User: Which surface does this nanobody cover on its target, a plasmid stabilization system protein from Candidatus Kaiserbacteria?

Target: MLNDDWRLEIDPRVWKELAKIPGKDRLTVISVIESFSVNPYFGDIRKLKSKGDTWRRRVGSYRVYYELNTKQRTVSVFHFERRTSTTY

Starting nanobody: QVQLVESGGGVVQPGRSLRLSCAASGFTLSSYQTGWYRQAPGKQRELVASINKDGDTINYADSVKGRFTISRDNSKNTMYLQMNSLKPEDTAVYYCAKIDKTGSVLTYYWGQGTQVTVSS

Predicted complex (target, then binder):
């Protein structure tokens, strides 16, 4: 083990959805996803009620969904969406 | 053993320049996507500049475009960040990184970091 950082596993569908948003926004969201390798608990996050250790990170109008496996030190990013919602 | 060792940080006045070096061992820089990231106190680590394995795609954070230049010297297996027109907002620990993509899995290998402080 070279350091204590987290591995990232990114669902290919997340990359596909990122390709659809403006390039400036895409770089911002990618930078947030990359930061999970250092600290997946940082920022505007909420733990979800779903099965497993599942979280959501808010990035402006975007939401990144990921699951943590602390034993394997892996962050699995499984969903990405843009919200136009006034919901919380 | 993959290792990345940053050097060249220091304390400088605004408007001055620094050149950071990242010496890589245990892998060939030009075989992977690599880059410079930075982290200021209380903030997340963020991309500064990246270069793909082929060297034909370079990305910069908007805040550094036109002032910073990433490069590699493959004969020395070393990556550089030339930082010109430094601003107090550039104060951070700078990290170099190797990004290893295998299937859907990305593994980031980070160096220990070098401190850059820009103060008047």
């Amino acid at each position: 083990m070279l350091n204590d950082d987290w591995r990232l596993e990114i669902d290919p569908r997340v990359w596909k959805e990122l390709a659809k948003i403006p390039g400036k926004d895409r770089l911002t969201v990618i930078s947030v996803i990359e930061s999970f390798s250092v600290n997946p608990y940082f920022g505007d996050i909420r733990k979800l009620k779903s099965k497993g250790d599942t979280w959501r990170r808010r990035v402006g109008s975007y939401r990144v969904y990921y699951e943590l496996n602390t034993k394997q030190r892996t962050v699995s990013v499984f969903h990405f969406e843009r919200r136009t919602s006034t919901t919380y | 053993q993959v290792q990345l060792v940053e050097s060249g940080g220091g304390v400088v006045q605004p408007g001055r320049s620094l050149r950071l070096s990242c010496a890589a061992s245990g892998f060939t820089l030009s075989s992977y996507q690599t880059g410079w990231y930075r982290q200021a106190p209380g903030k997340q680590r963020e991309l500064v500049a990246s270069i793909n394995k082929d060297g034909d795609t370079i990305n910069y954070a908007d805040s550094v475009k036109g002032r910073f230049t990433i490069s590699r010297d493959n004969s020395k297996n070393t990556m550089y960040l030339q930082m010109n027109s430094l601003k107090p907002e550039d104060t951070a620990v700078y990290y170099c990184a190797k990004i290893d993509k295998t299937g859907s899995v990305l593994t980031y290998y980070w160096g220990q970091g070098t401190q850059v402080t820009v103060s008047s």

Model: It covers a strand near the target's N terminus and the neighbouring helices. Every structure and outcome here comes from computation, not measurement. Numbering is sequential along each chain.

The binder's CDR3 loop lies along the strand, with backbone hydrogen bonds from Ser104 to target Ile10 and from Leu106 to target Leu8. The binder's framework meets target Glu34, Ser35, Val38, Phe42 and Arg57. Each candidate is compared with the parent, meaning the best design so far.

User: What happens on changing the binder's leucine 106 to tryptophan?

Model: Predicted binding is weaker, so the parent stays. Leu106 rests against target Ile10 and Trp15, a hydrophobic patch beside the paired backbones. The candidate cannot be placed reliably on the target. Tryptophan is also hydrophobic, but its double ring may be too bulky here.

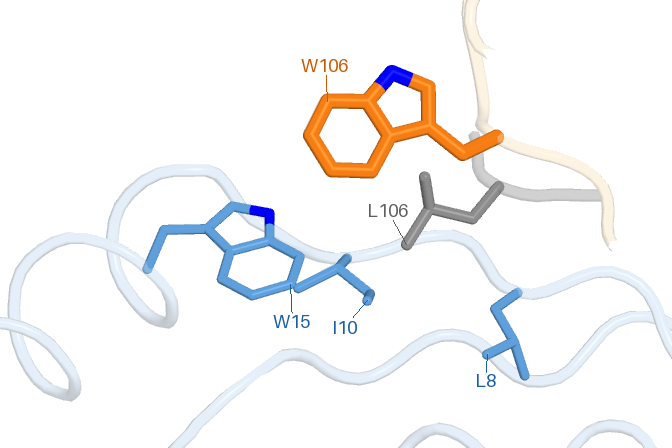
Leucine 106 to tryptophan, overlaid on the parent's pose, with the old side chain gray, the new one orange, and target Leu8, Ile10 and Trp15 blue. Here and below, any dashes link polar atoms that lie close in one sampled model; the text follows the consensus of the predictions, so the two can differ.

User: And serine 104 to valine, in the same loop?

Model: This candidate ranks higher and becomes the parent. Val104 keeps the backbone hydrogen bond to target Ile10 and adds contact with target Pro12. A small nonpolar side chain probably suits the proline ring better than a hydroxyl does, and valine's branching favors an extended backbone.

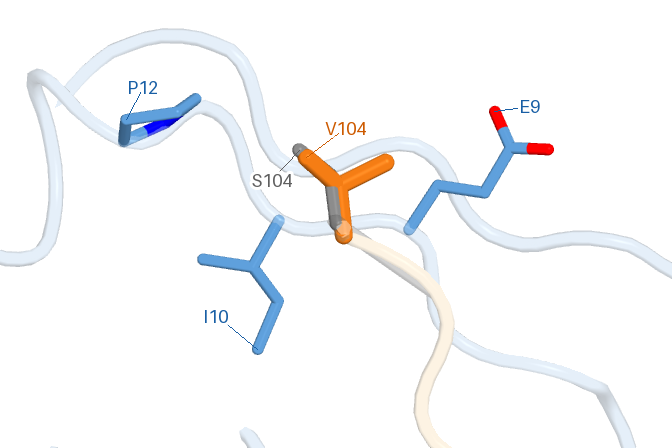
Serine 104 to valine, with target Glu9, Ile10 and Pro12.

User: How does tyrosine 108 to arginine fare?

Model: It ranks far lower. In the parent, this CDR3 tyrosine lies against target Leu8, Glu34 and Ser37 and hydrogen bonds to Glu34. Arginine could in principle pair with that glutamate, but no dependable pose emerges. Its charge may be poorly tolerated beside the target's nonpolar Leu8.

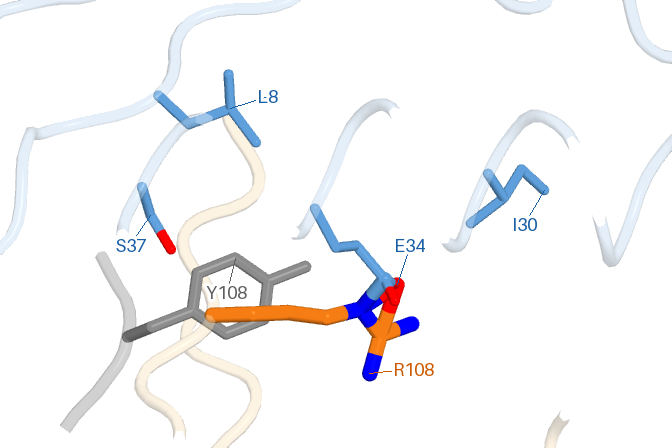
Tyrosine 108 to arginine, with target Leu8, Ile30, Glu34 and Ser37.

User: What about threonine 107 to glutamine?

Model: Predicted binding is much weaker. Thr107 in CDR3 only grazes target Arg7, and the candidate's placement is uncertain, so contacts do not explain the loss. Threonine may help hold the loop extended.

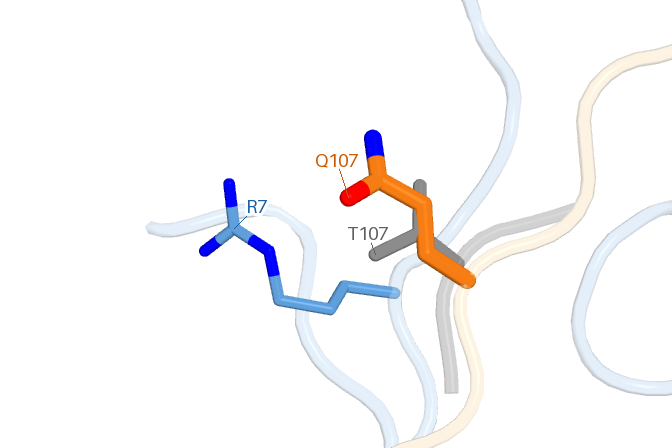
Threonine 107 to glutamine, overlaid on the parent's pose, with target Arg7.

User: What does tyrosine 109 to methionine do?

Model: The candidate ranks far below the parent. Tyr109, also in CDR3, makes only glancing contact with target Met1, too little to explain why the methionine version has no reliable pose. The ring might support the binder's own structure.

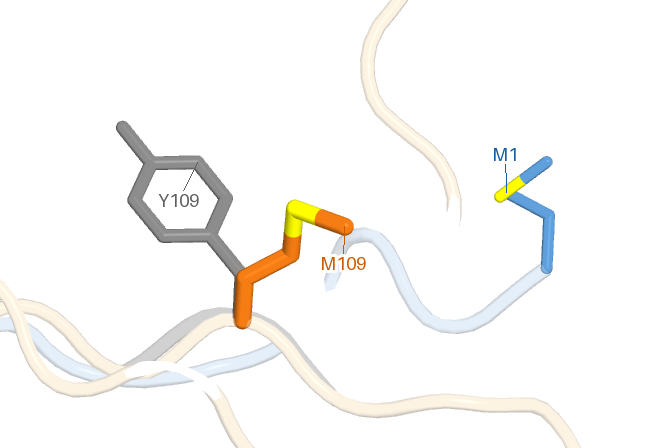
Tyrosine 109 to methionine, with target Met1.

User: Suppose the substitution is valine 104 to tryptophan?

Model: Predicted binding is weaker, and valine stays. Trp104 retains the backbone bond to target Ile10 and spreads across target Ile10, Asp11 and Pro12. Elsewhere, however, binder Asp62 loses contact with target Lys24. The large ring may shift how the whole nanobody sits, offsetting the extra local contact.

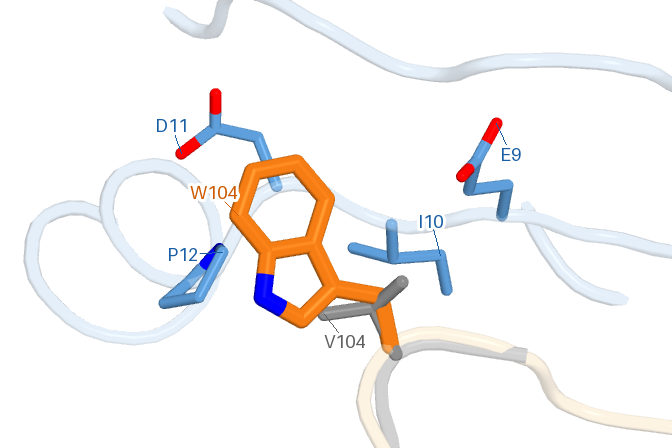
Valine 104 to tryptophan, with target Glu9, Ile10, Asp11 and Pro12.

User: And valine 104 to glycine?

Model: That ranks much lower, with no trustworthy pose. Glycine has no side chain to lay against target Pro12, and its flexibility probably loosens the stretch of backbone that bonds to target Ile10.

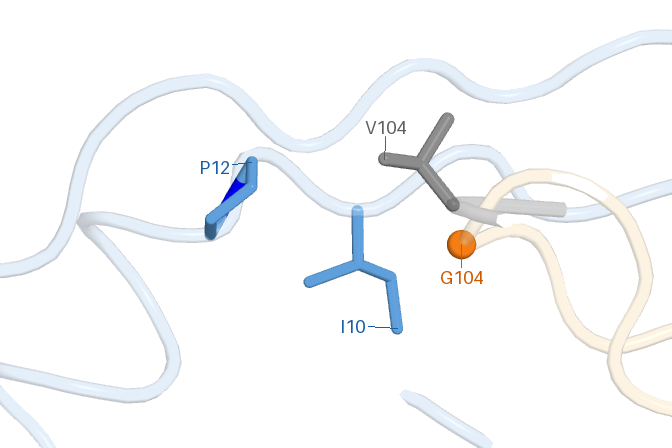
Valine 104 to glycine, overlaid on the parent's pose, with target Ile10 and Pro12.

User: In CDR2, what comes of asparagine 59 to tyrosine?

Model: Much weaker binding is predicted. Asn59 just brushes target Leu27, and the candidate has no well-defined position on the target. An aromatic ring could crowd this spot, but so light a contact leaves the cause open.

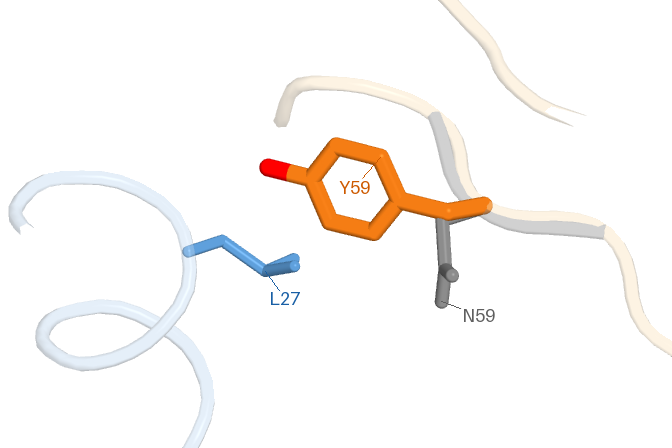
Asparagine 59 to tyrosine, overlaid on the parent's pose, with target Leu27.

User: How does leucine 106 to valine compare?

Model: It ranks lower. Val106 keeps the backbone bond to target Leu8 and still meets target Ile10, but the contact with target Trp15 is gone. Valine is one carbon shorter, which suggests that leucine's reach across the patch matters.

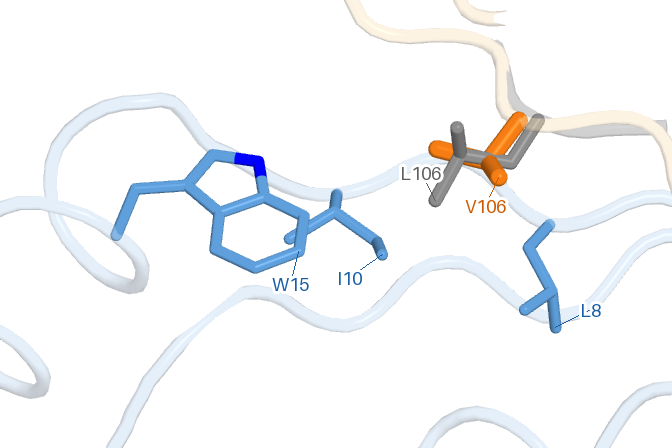
Leucine 106 to valine, with target Leu8, Ile10 and Trp15.

User: What about lysine 101 to glutamate, in CDR3?

Model: Predicted binding is far weaker. Lys101 only skims target Trp15, and no credible pose remains after the substitution. Reversing the charge or shortening the hydrocarbon stem beside that ring could be responsible, though the contacts cannot say.

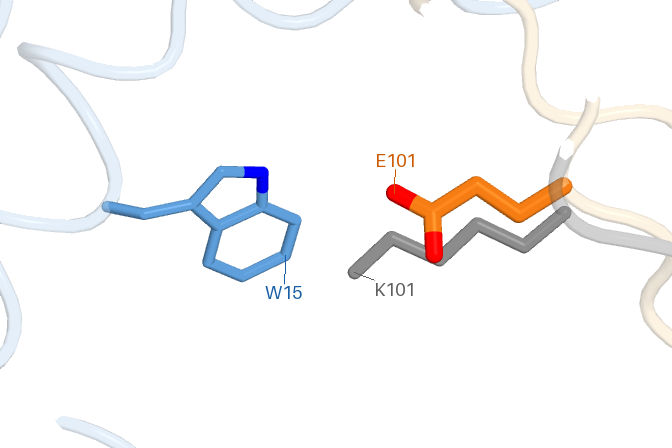
Lysine 101 to glutamate, overlaid on the parent's pose, with target Trp15.

User: And leucine 106 to aspartate?

Model: This one ranks far lower and cannot be positioned with confidence. A short, charged side chain replaces the one covering target Ile10 and Trp15. Burying a carboxylate there would probably strip away its water with little in return.

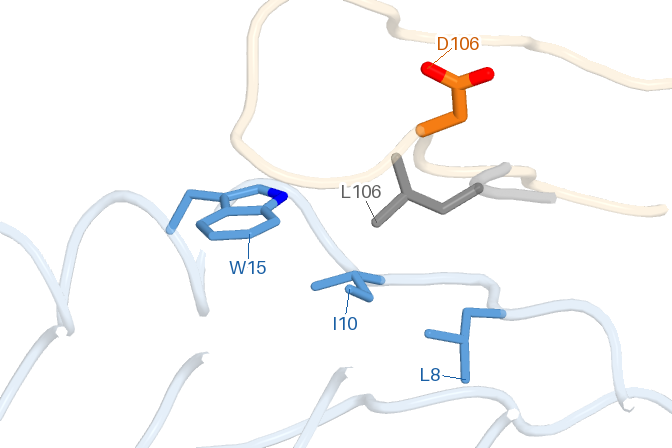
Leucine 106 to aspartate, with target Leu8, Ile10 and Trp15.

User: What happens with leucine 106 to lysine?

Model: Binding is predicted to be much weaker, again without a settled pose. Lysine has the length that aspartate lacks, yet still brings a charge to target Ile10 and Trp15. Together, the two candidates suggest that this patch disfavors charge of either sign.

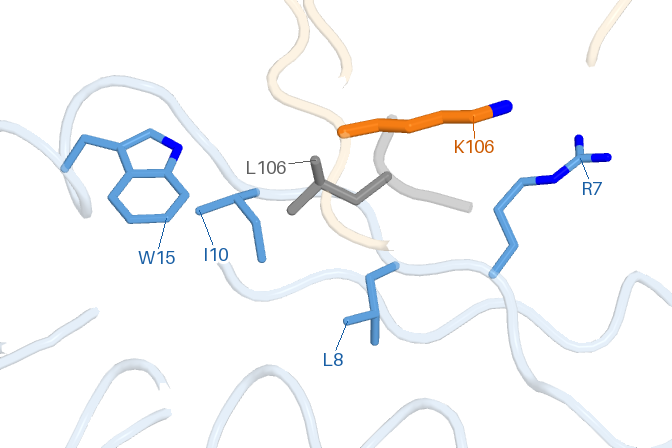
Leucine 106 to lysine, with target Arg7, Leu8, Ile10 and Trp15.

User: How about asparagine 59 to valine?

Model: It ranks much lower. Valine looks like a natural partner for target Leu27, but the candidate's pose is unreliable, and the parent's faint contact offers no explanation. Since both tyrosine and valine lose here, asparagine's polar amide or backbone preferences may matter more than size.

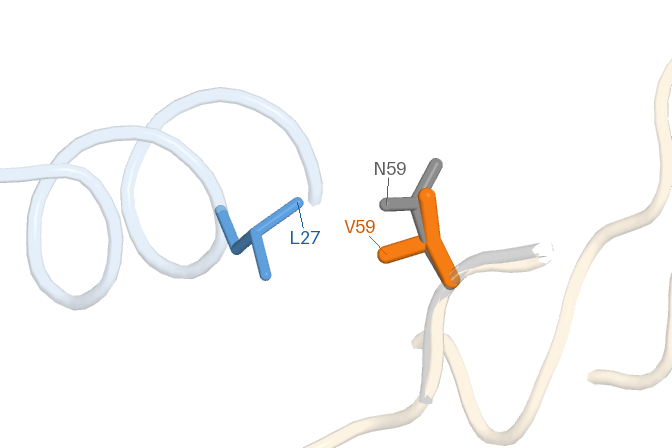
Asparagine 59 to valine, overlaid on the parent's pose, with target Leu27.

User: What does tyrosine 108 to leucine do?

Model: Predicted binding is much stronger, and this candidate, which also carries Val104, becomes the parent. Leu108 still rests on target Glu34, but gives up tyrosine's hydrogen bond to it and the contacts with target Leu8 and Ser37. Nearby, binder Leu106 now presses against target Leu8, and binder Val104 takes over from Val105 in touching target Glu9.

A smaller, uncharged side chain may let the loop settle better along the strand, which would also fit the loss with long, charged arginine. The tyrosine's hydrogen bond appears dispensable.

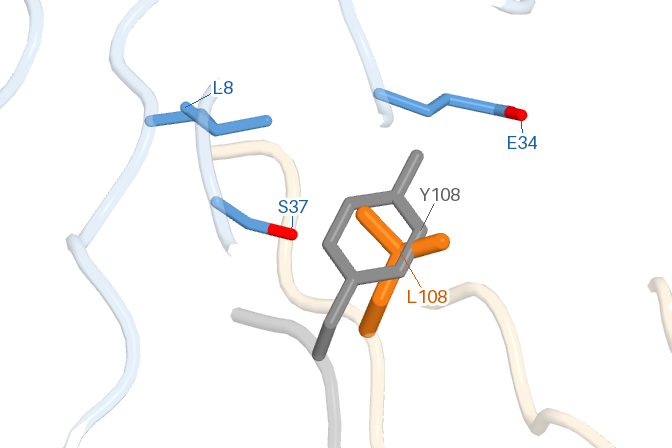
Tyrosine 108 to leucine, with target Leu8, Glu34 and Ser37.

User: On that parent, what about leucine 106 to phenylalanine?

Model: The candidate ranks far lower. Leu106 now sits against target Leu8 and Trp15, whereas phenylalanine yields no convincing pose. As with tryptophan, a rigid aromatic ring seems to be a poor shape for this space despite being hydrophobic.

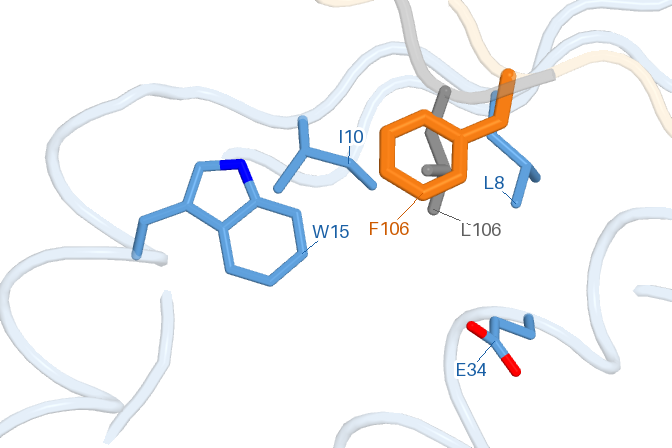
Leucine 106 to phenylalanine, with target Leu8, Ile10, Trp15 and Glu34.

User: And valine 104 to leucine?

Model: Weaker binding is predicted. Leu104 preserves the backbone bond to target Ile10 and the contact with target Pro12, but loses target Glu9. Valine branches closer to the backbone, which may let it meet both neighbours while keeping the strand extended.

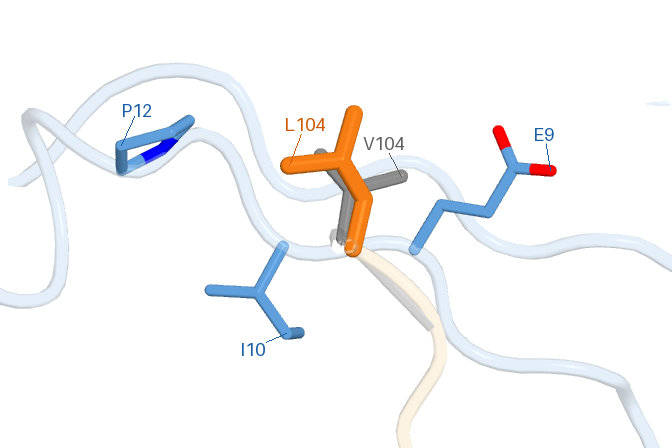
Valine 104 to leucine, with target Glu9, Ile10 and Pro12.

User: How does valine 105 to leucine fare?

Model: Predicted binding is essentially unchanged, so the parent is kept. Val105 in CDR3 leans on target Arg7, and leucine reaches target Glu9 as well. Extra nonpolar contact with this charged face of the strand seems to add little.

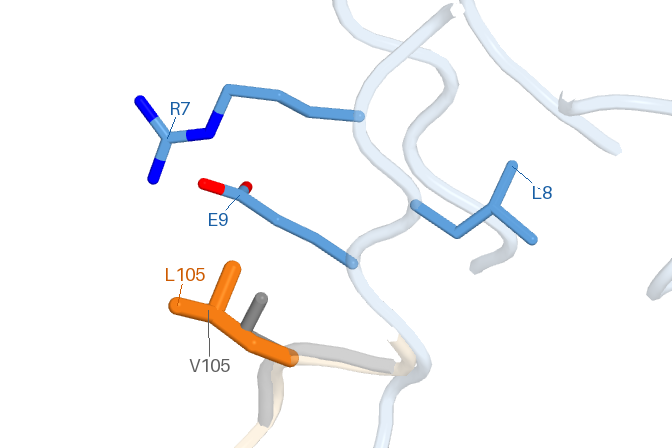
Valine 105 to leucine, with target Arg7, Leu8 and Glu9.

User: Which design ranks highest overall?

Model: The one combining serine 104 to valine with tyrosine 108 to leucine. Its predicted binding is much stronger than the starting nanobody's, with moderate confidence in the modelled interface.

Its sequence is: QVQLVESGGGVVQPGRSLRLSCAASGFTLSSYQTGWYRQAPGKQRELVASINKDGDTINYADSVKGRFTISRDNSKNTMYLQMNSLKPEDTAVYYCAKIDKTGVVLTLYWGQGTQVTVSS

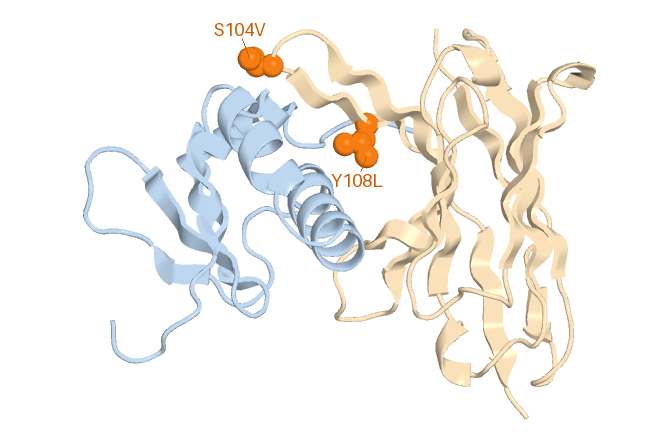
The whole final complex, with the target pale blue, the binder pale orange, and the substituted binder side chains Val104 and Leu108 as orange spheres.

User: So what does this target want from a binder?

Model: The predictions favor a CDR3 running along the target strand, with the backbones of binder positions 104 and 106 bonded to target Ile10 and Leu8. They favor aliphatic side chains of particular sizes: valine at 104 against target Glu9 and Pro12, leucine at 106 against target Leu8 and Trp15, and leucine at 108 against target Glu34. Position 105 accepts valine or leucine.

The framework supplies much of the remaining modelled interface, although no substitution tests it. Binder Tyr37 hydrogen bonds to target Glu34, and binder Gln44 to target Ser35 and Arg57. Binder Arg45 and Trp110 cover target Val38, and binder Asp62 forms a salt bridge with target Lys24.

In the binder, the predictions disfavor charged, aromatic or shorter side chains at 106, arginine at 108, and glycine or bulkier residues at 104. They also favor keeping Asn59, Lys101, Thr107 and Tyr109. Each has only marginal contact in the parent tested, yet every replacement tried ranks far lower, so a light contact does not mean a position is free to change.